# Reading a minibinder interface, swap by swap

Our target is a HIRAN domain-containing protein from Eubacteriales.

Target sequence: MKEPENFIWIGETKEFDGDGYPSIKELIHKPIKEKEAVIQYLKNGKEIGYAPAIVRDVLNPEVHLPYLEFMHDGKYGWRSDLIYYVEKYDMELPQEFIDHALAQIQAKKEK

Starting binder sequence: MKLSESLKKRVQKALDDYERKKEGKKVYVHIEGAEEPKLVKRLELRDDGVLVEFEDGGSVFIKDPMTIKYFAAFLDKYIRSNKNALVFKLNN

Predicted complex (target, then binder):
Amino acid sequence: MKEPENFIWIGETKEFDGDGYPSIKELIHKPIKEKEAVIQYLKNGKEIGYAPAIVRDVLNPEVHLPYLEFMHDGKYGWRSDLIYYVEKYDMELPQEFIDHALAQIQAKKEK
Amino acid sequence: MKLSESLKKRVQKALDDYERKKEGKKVYVHIEGAEEPKLVKRLELRDDGVLVEFEDGGSVFIKDPMTIKYFAAFLDKYIRSNKNALVFKLNN
Repeated sequence: MKEPENFIWIGETKEFDGDGYPSIKELIHKPIKEKEAVIQYLKNGKEIGYAPAIVRDVLNPEVHLPYLEFMHDGKYGWRSDLIYYVEKYDMELPQEFIDHALAQIQAKKEK
Repeated sequence: MKLSESLKKRVQKALDDYERKKEGKKVYVHIEGAEEPKLVKRLELRDDGVLVEFEDGGSVFIKDPMTIKYFAAFLDKYIRSNKNALVFKLNN
């Protein structure tokens, strides 16, 4: 049996992951054609863990977010607040992930 | 069954990095069905899994390579984050 592949994180940012990553401010306003489908795909991810602390919208700190969950689909991993930033601010997603998500959605329909 | 050498190297690096960088961070494991998550005291990689020892004196041994991969990735991700407490959900 083949060993598990490395987990690929998406949505990494300076505000959460440190100075080696772009700021959320650099990543917003990047709308995609299949936004609603990709958002629903992200919401259907499986949780592997969580941070039981209150989180806030980095770009509008008066807004509280649900506590952070760490989610995955077996290949990619993401924080649950990525969904919020994509939905509200059109935060950039890697094209490889978008292609992967759409392919997974299509494969599920054909079952 | 024994873990591959490649997976063991990746996991050991994640555990070593966690031990070096865990200042002020608490990692918990919440075993499915348990009432509460348990605070991790010590982590040890073995040929066939990862031993998780808890501050309360109990332990769990993770054998599934996919779960071990997720645990290692989770630790690596979290030690770089700005959060002080993190809970890994361990399914039985």

All structures and binding effects here are computed estimates, with no experiment to confirm them.

## The second helix and its neighbors

Let's begin with three swaps in the binder: p.Phe74Gln, p.Tyr78His and p.Ala85Arg. In the second helix, Phe74 rests against the target's Ile48, Gly49 and Phe70, while Tyr78 has no stable contact. Ala85, in the fifth strand, meets target Pro52.

This mutant is expected to be a far weaker binder, and we set it aside. It cannot be placed reliably on the target. Putting polar glutamine on a hydrophobic patch is a plausible cause, though we cannot separate the three swaps.

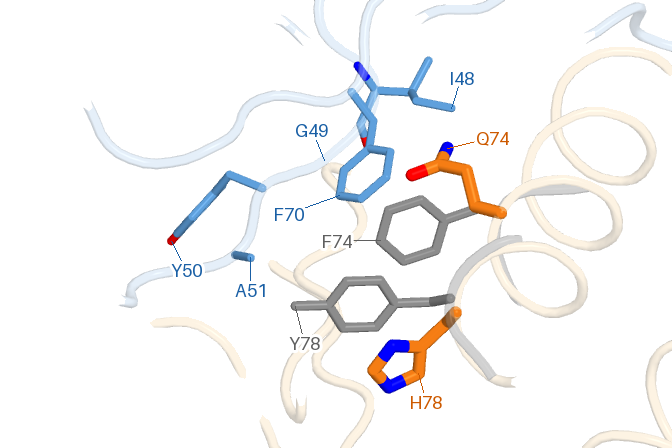
Swaps p.Phe74Gln and p.Tyr78His are overlaid on the starting pose, with old side chains gray, new ones orange, and target Ile48, Gly49 and Phe70 blue. In every panel, a dashed line is a polar contact in that particular model; the description keeps to bonds found in a majority of the models.

Next come p.Lys38Phe, p.Met66Asn and p.Asn82Pro. Loop residue Lys38 has no lasting partner, helical Met66 touches target Pro4, and loop residue Asn82 hydrogen-bonds to the backbone of target Glu15.

Predicted affinity hardly moves, so the parent sequence, our best so far, stays. Positions 38 and 66 make no stable contact, while Pro82 meets target Phe16. Small losses and gains may cancel.

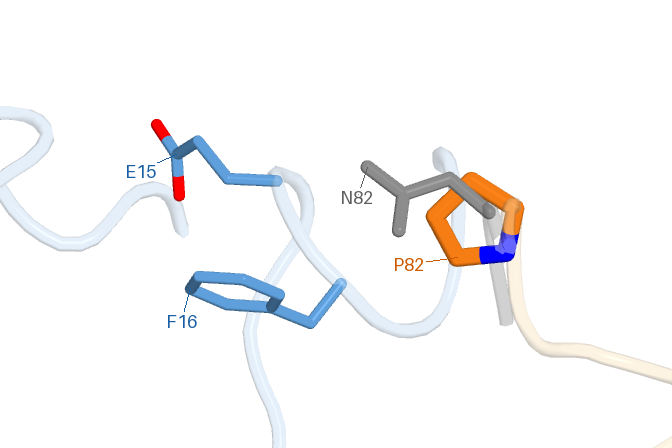
Here is p.Asn82Pro beside target Glu15 and Phe16.

Now consider p.Lys77Ser, p.Ser81Ile and p.Leu86Trp. Helical Lys77 lies against target Trp9 and Phe70 and forms salt bridges with Glu12 and Asp17. Loop residue Ser81 grazes target Phe16, and strand residue Leu86 grazes target Tyr50.

The combination is predicted to impair binding and is dropped. Ser77 hydrogen-bonds to target Trp9 but loses Phe70 and both salt bridges. Ile81 makes only glancing contacts, and Trp86 reaches target Ala51 and Phe70. Serine may be too short, or tryptophan too bulky.

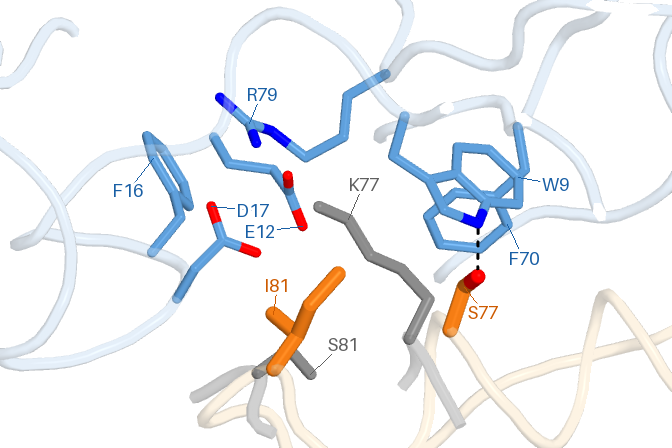
We see p.Lys77Ser and p.Ser81Ile with target Trp9, Glu12, Phe16 and Asp17.

What about p.Lys69Arg? This helical lysine runs along target residues Pro4 through Phe7, hydrogen-bonding to the backbone of Glu5.

We expect an equivalent binder, and lysine stays. Arginine retains only the contact with target Pro4, suggesting that the others bring little net benefit.

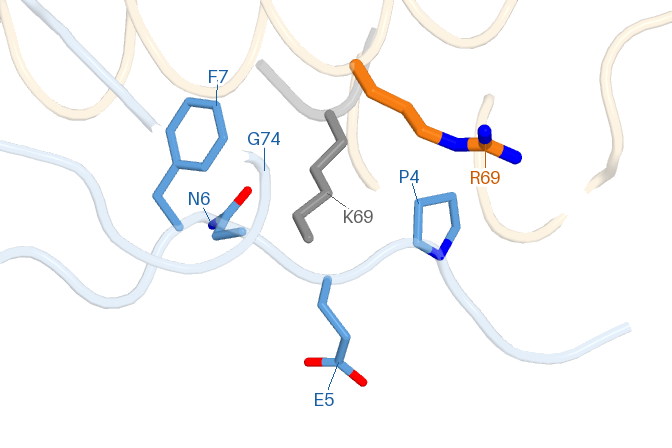
Swap p.Lys69Arg appears with target Pro4, Glu5, Asn6 and Phe7.

## The fifth strand and the hydrophobic surface

On the strand, p.Leu86Ile replaces the leucine that just brushes target Tyr50.

Binding is predicted to be much the same, so we keep the parent sequence. Isoleucine touches target Ala51, apparently too small a gain to matter.

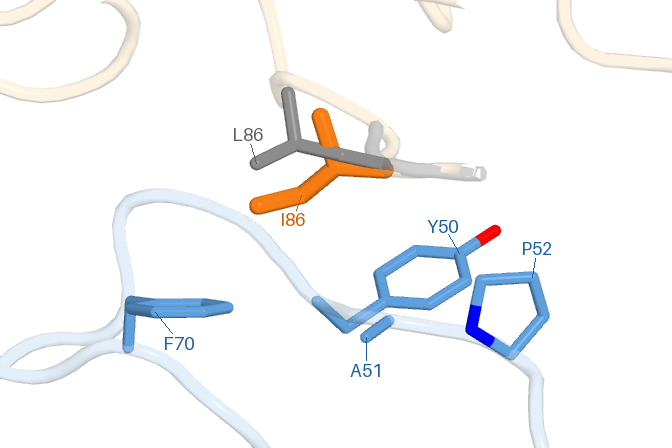
Target Tyr50, Ala51, Pro52 and Phe70 frame p.Leu86Ile.

The next mutant combines p.Ser4Thr, p.Arg10His and p.Phe74Ser. Loop residue Ser4 touches target Glu3, and Arg10, in the first helix, hydrogen-bonds to target Asn6 and the Pro4 backbone. Phe74 covers target Ile48, Gly49 and Phe70.

These swaps are expected to reduce affinity sharply, and none is kept. Again, no dependable pose emerges. Both mutants with this result put a polar residue at position 74, which casts suspicion there without isolating it.

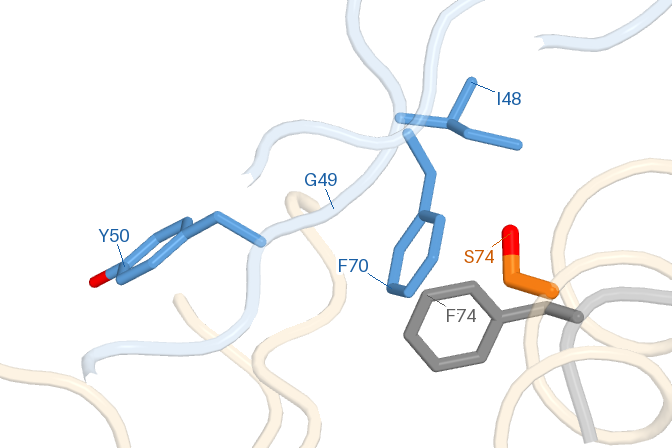
This view shows p.Phe74Ser with target Ile48, Gly49, Tyr50 and Phe70.

Back on the strand, p.Leu86Met puts an unbranched side chain where leucine skims target Tyr50.

This mutant is expected to be a much stronger binder and becomes the parent sequence. Methionine settles against target Tyr50, Ala51 and Phe70. Its slim, flexible chain probably reaches farther than isoleucine without demanding the room that tryptophan needs.

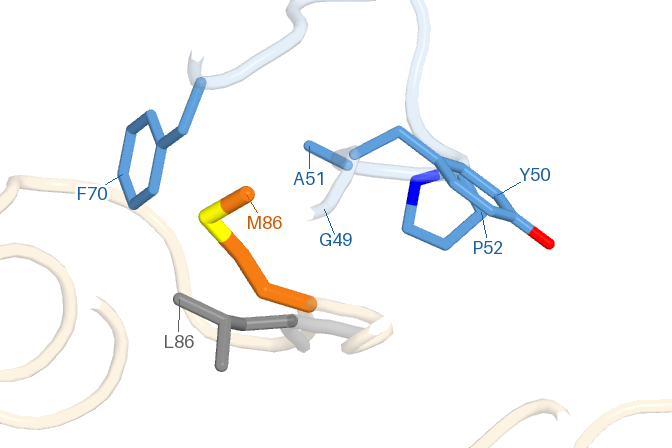
Here p.Leu86Met is drawn with target Tyr50, Ala51 and Phe70.

With Met86 in place, we come to p.Tyr70Leu. This second-helix tyrosine contacts the target's Phe7, Ile48 and His72.

The swap is predicted to improve binding, and we carry it forward. Leucine keeps all three partners, so the contacts alone don't explain the gain. Perhaps a smaller, wholly nonpolar side chain fits more comfortably. Elsewhere, binder Arg10 gains a salt bridge to target Glu3, while Met86 loses touch with target Tyr50.

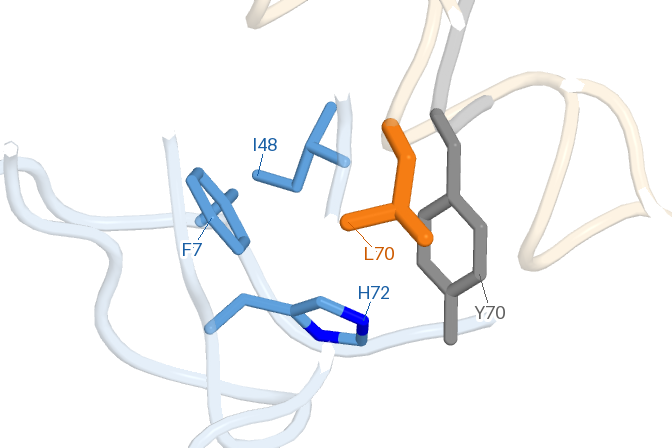
Swap p.Tyr70Leu is shown among target Phe7, Ile48 and His72.

In the loop before the strand, p.Lys83Leu replaces a lysine lying against target Phe16 and Ala51.

Predicted affinity holds level, and the parent sequence stands. Leucine touches the same pair, suggesting that lysine contributes mainly through its hydrocarbon stem.

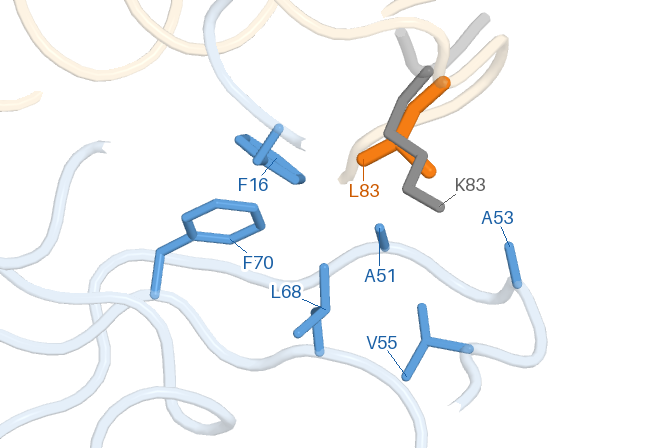
We see p.Lys83Leu with target residues including Phe16 and Ala51.

Farther along the strand is p.Lys89Val. Lys89 touches target Glu47 and Tyr50, forms a salt bridge with that glutamate, and pairs its backbone with target Ile48.

No real change in affinity is expected, so lysine remains. Valine loses the salt bridge but preserves the packing and backbone hydrogen bond. The charge pair looks dispensable, although a new hydrogen bond from binder His30 to target Tyr50 may compensate.

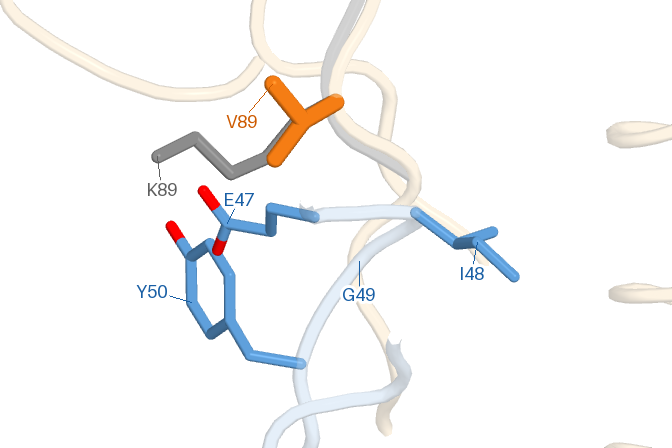
Target Glu47, Ile48, Gly49 and Tyr50 accompany p.Lys89Val.

## Around the target's N-terminal segment and acidic patch

Now take p.Met1Ser, p.Leu7Phe and p.Lys69Leu together. The binder's Met1 touches the target's own Met1, and first-helix Leu7 grazes target Glu3 and Pro4. Lys69 contacts target Pro4 and Phe7 and hydrogen-bonds to the backbones of Glu5 and Gly74.

The trio is expected to enhance affinity, and all three join the parent sequence. Ser1 has no stable partner, the binder's new Phe7 lies against target Glu3 and Pro4, and Leu69 keeps lysine's packing without its hydrogen bonds. More nonpolar surface around target Pro4 may help, but no single swap can take the credit.

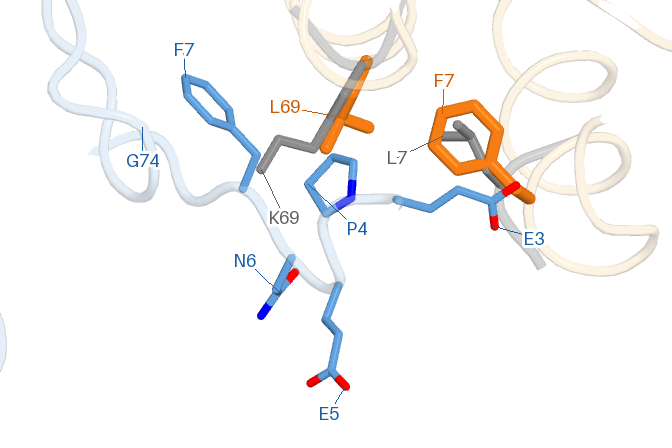
Swaps p.Lys69Leu and p.Leu7Phe appear beside target Glu3, Pro4 and Phe7.

We return to the second helix with p.Lys77Leu. Lysine currently contacts target Trp9, Phe16 and Phe70 and pairs with Glu12 and Asp17, close to the target's positively charged Arg79.

Binding is predicted to stay about the same, and the swap is left behind. Leucine keeps all three aromatic partners without the salt bridges. Packing may be the main job here, one that serine would do poorly, and removing repulsion from target Arg79 could also offset the loss.

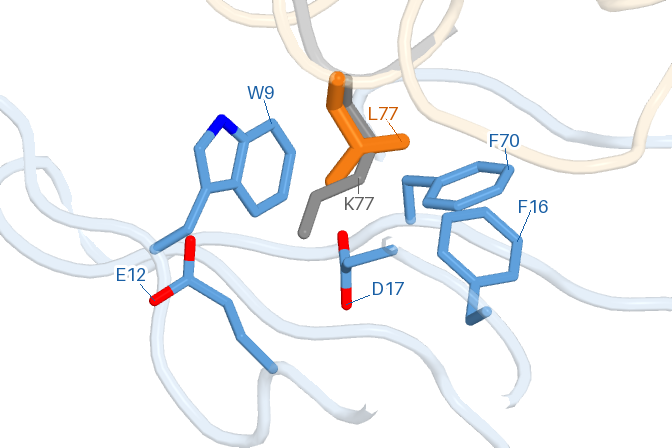
Here is p.Lys77Leu with target Trp9, Glu12, Phe16, Asp17 and Phe70.

Another mutant carries p.Val27Leu, p.Glu36Arg and p.Leu69Phe. Neither Val27, in the first strand, nor Glu36, in a loop, engages the target consistently. Leu69 sits on target Pro4 and Phe7.

We expect comparable affinity and retain the parent sequence. Positions 27 and 36 remain unengaged. Phe69 adds target Glu5 and Asn6, but binder Phe7 loses target Pro4 and Leu70 loses target Ile48. The larger ring may gain contacts at its neighbors' expense.

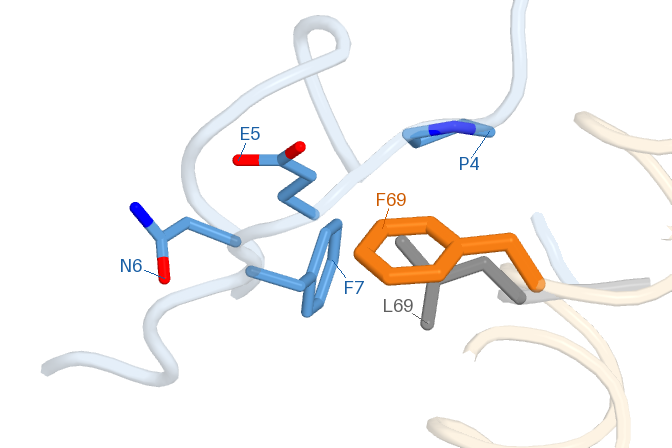
This view places p.Leu69Phe alongside target Pro4 through Phe7.

## Across the strand and both helices

Consider p.Asp64Trp, p.Met86Ile and p.Val87Ala. Loop residue Asp64 brushes target Met1, Met86 contacts target Ala51 and Phe70, and Val87 both touches target Tyr50 and pairs with its backbone.

This mutant is predicted to impair binding severely and goes no further. Trp64 rests on target Met1, Ala87 preserves both of valine's interactions, and Ile86 keeps target Ala51 but misses Phe70. That shorter reach fits our earlier comparisons at position 86, though the other swaps may contribute.

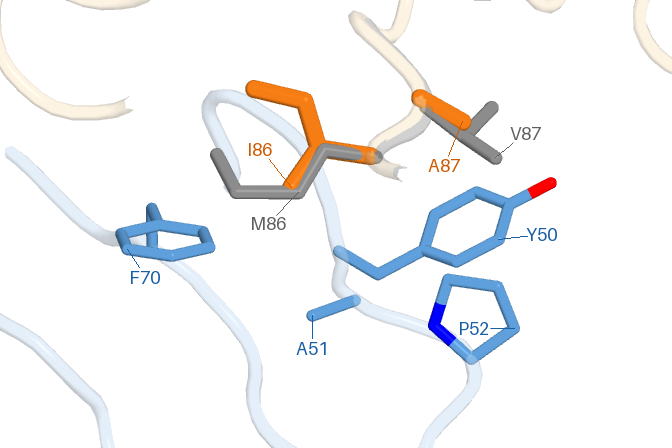
We see p.Val87Ala and p.Met86Ile with target Tyr50, Ala51 and Phe70.

At the end of the second helix comes p.Arg80Phe. Arginine forms salt bridges with target Glu12 and Asp17, and both touches and hydrogen-bonds to target Tyr21.

The mutant is expected to be a weaker binder, so arginine stays. Phenylalanine only skims target Phe16 and Asp17. Unlike leucine at position 77, it gives up the salt bridges with little packing to fall back on, which probably explains the difference.

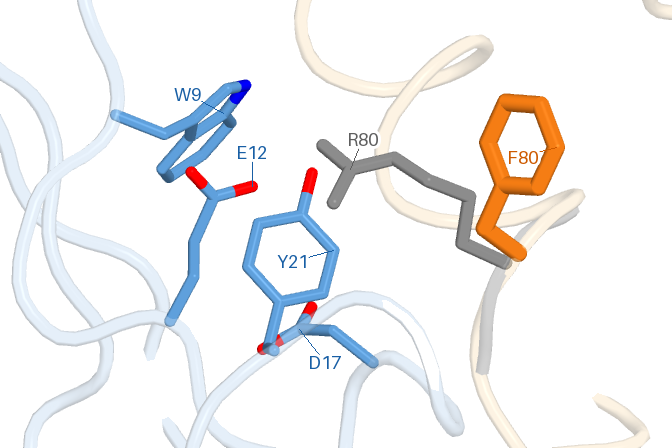
Swap p.Arg80Phe is drawn with target Trp9, Glu12, Asp17 and Tyr21.

In the first helix, p.Arg10Glu reverses a charge. Arg10 now hydrogen-bonds to the backbones of target Pro4 and Glu5.

Predicted binding is essentially unchanged, and we keep the parent sequence. Glutamate finds no lasting partner. Perhaps water satisfies those backbone groups about as well as arginine does.

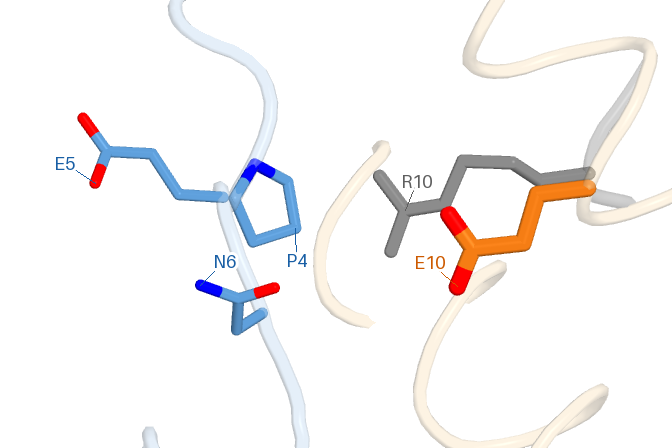
Target Pro4, Glu5 and Asn6 are shown with p.Arg10Glu.

On the strand, p.Ala85Leu enlarges an alanine that scarcely reaches target Ala51 and Pro52.

The swap is expected to leave affinity similar and is not adopted. Leucine makes fuller contact with target Pro52, but that surface seems to offer little reward.

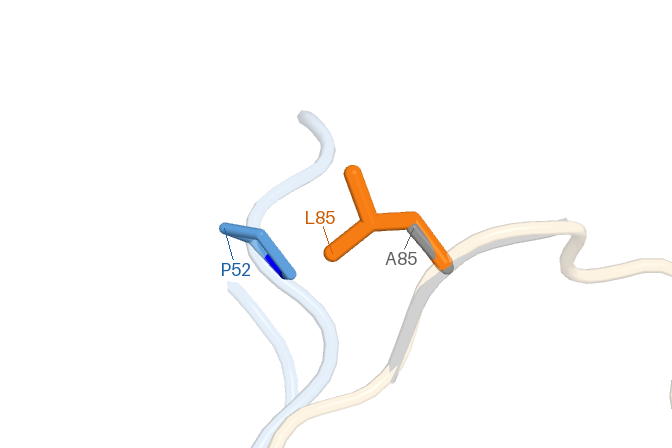
Here p.Ala85Leu sits beside target Pro52.

Now take p.Phe74Leu, replacing the helical ring that covers target Ile48, Gly49 and Phe70.

This mutant is predicted to bind about equally well, and phenylalanine stays. Leucine holds target Ile48 and Phe70 while losing Gly49. Alongside the glutamine and serine mutants, this suggests that hydrophobic character matters more here than an aromatic ring.

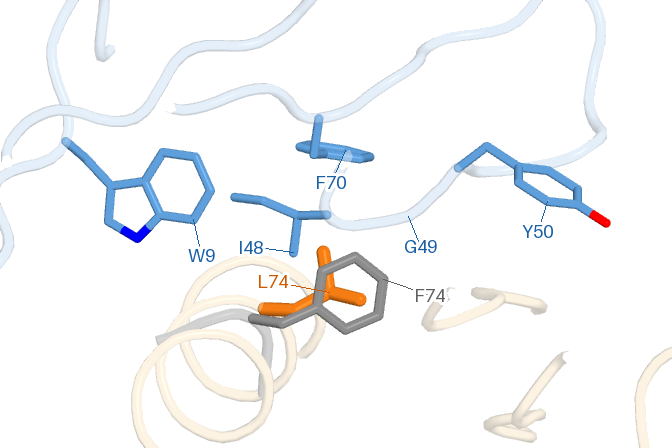
Swap p.Phe74Leu appears with target Ile48, Gly49 and Phe70.

## The whole interface

The highest-ranked design carries p.Met1Ser, p.Leu7Phe, p.Lys69Leu, p.Tyr70Leu and p.Leu86Met. Its interface is modeled with confidence, and it is expected to be a far stronger binder than the starting sequence.

Final binder sequence: SKLSESFKKRVQKALDDYERKKEGKKVYVHIEGAEEPKLVKRLELRDDGVLVEFEDGGSVFIKDPMTILLFAAFLDKYIRSNKNAMVFKLNN

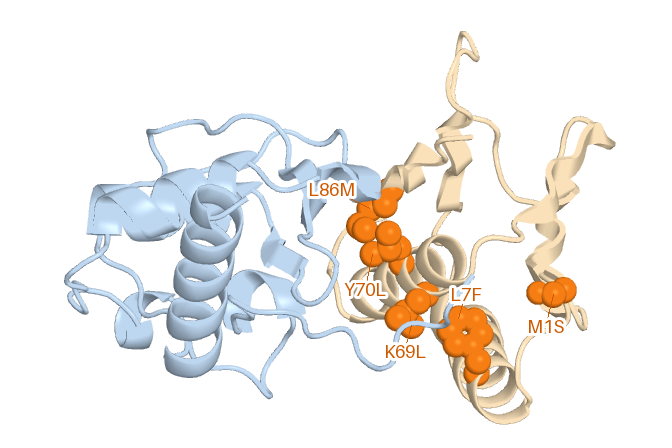
The final complex shows the target in pale blue and the binder in pale orange, with side chains that differ from the start as orange spheres.

So what does this target want? The predictions favor well-fitted hydrophobic side chains. The clearest case is methionine at binder position 86, reaching target Ala51 and Phe70. They also favor leucine at 70, against target Phe7, Ile48 and His72, and phenylalanine or leucine at 74. Around target Pro4, binder Phe7 and Leu69 are favored as part of a group with Ser1.

At binder position 80, the models prefer arginine facing target Glu12 and Asp17, whereas 77 accepts lysine or leucine, both long enough to reach its aromatic neighbors. Positions 87 and 89 supply backbone pairing with target Tyr50 and Ile48.

The predictions argue against replacing Met86 with a branched residue or Arg80 with phenylalanine. Less certainly, because those swaps come in groups, they also discourage polar residues at 74 and serine at 77. Extra bulk at 69 or 85 brings no expected gain, so choose each side chain for the particular surface it has to reach.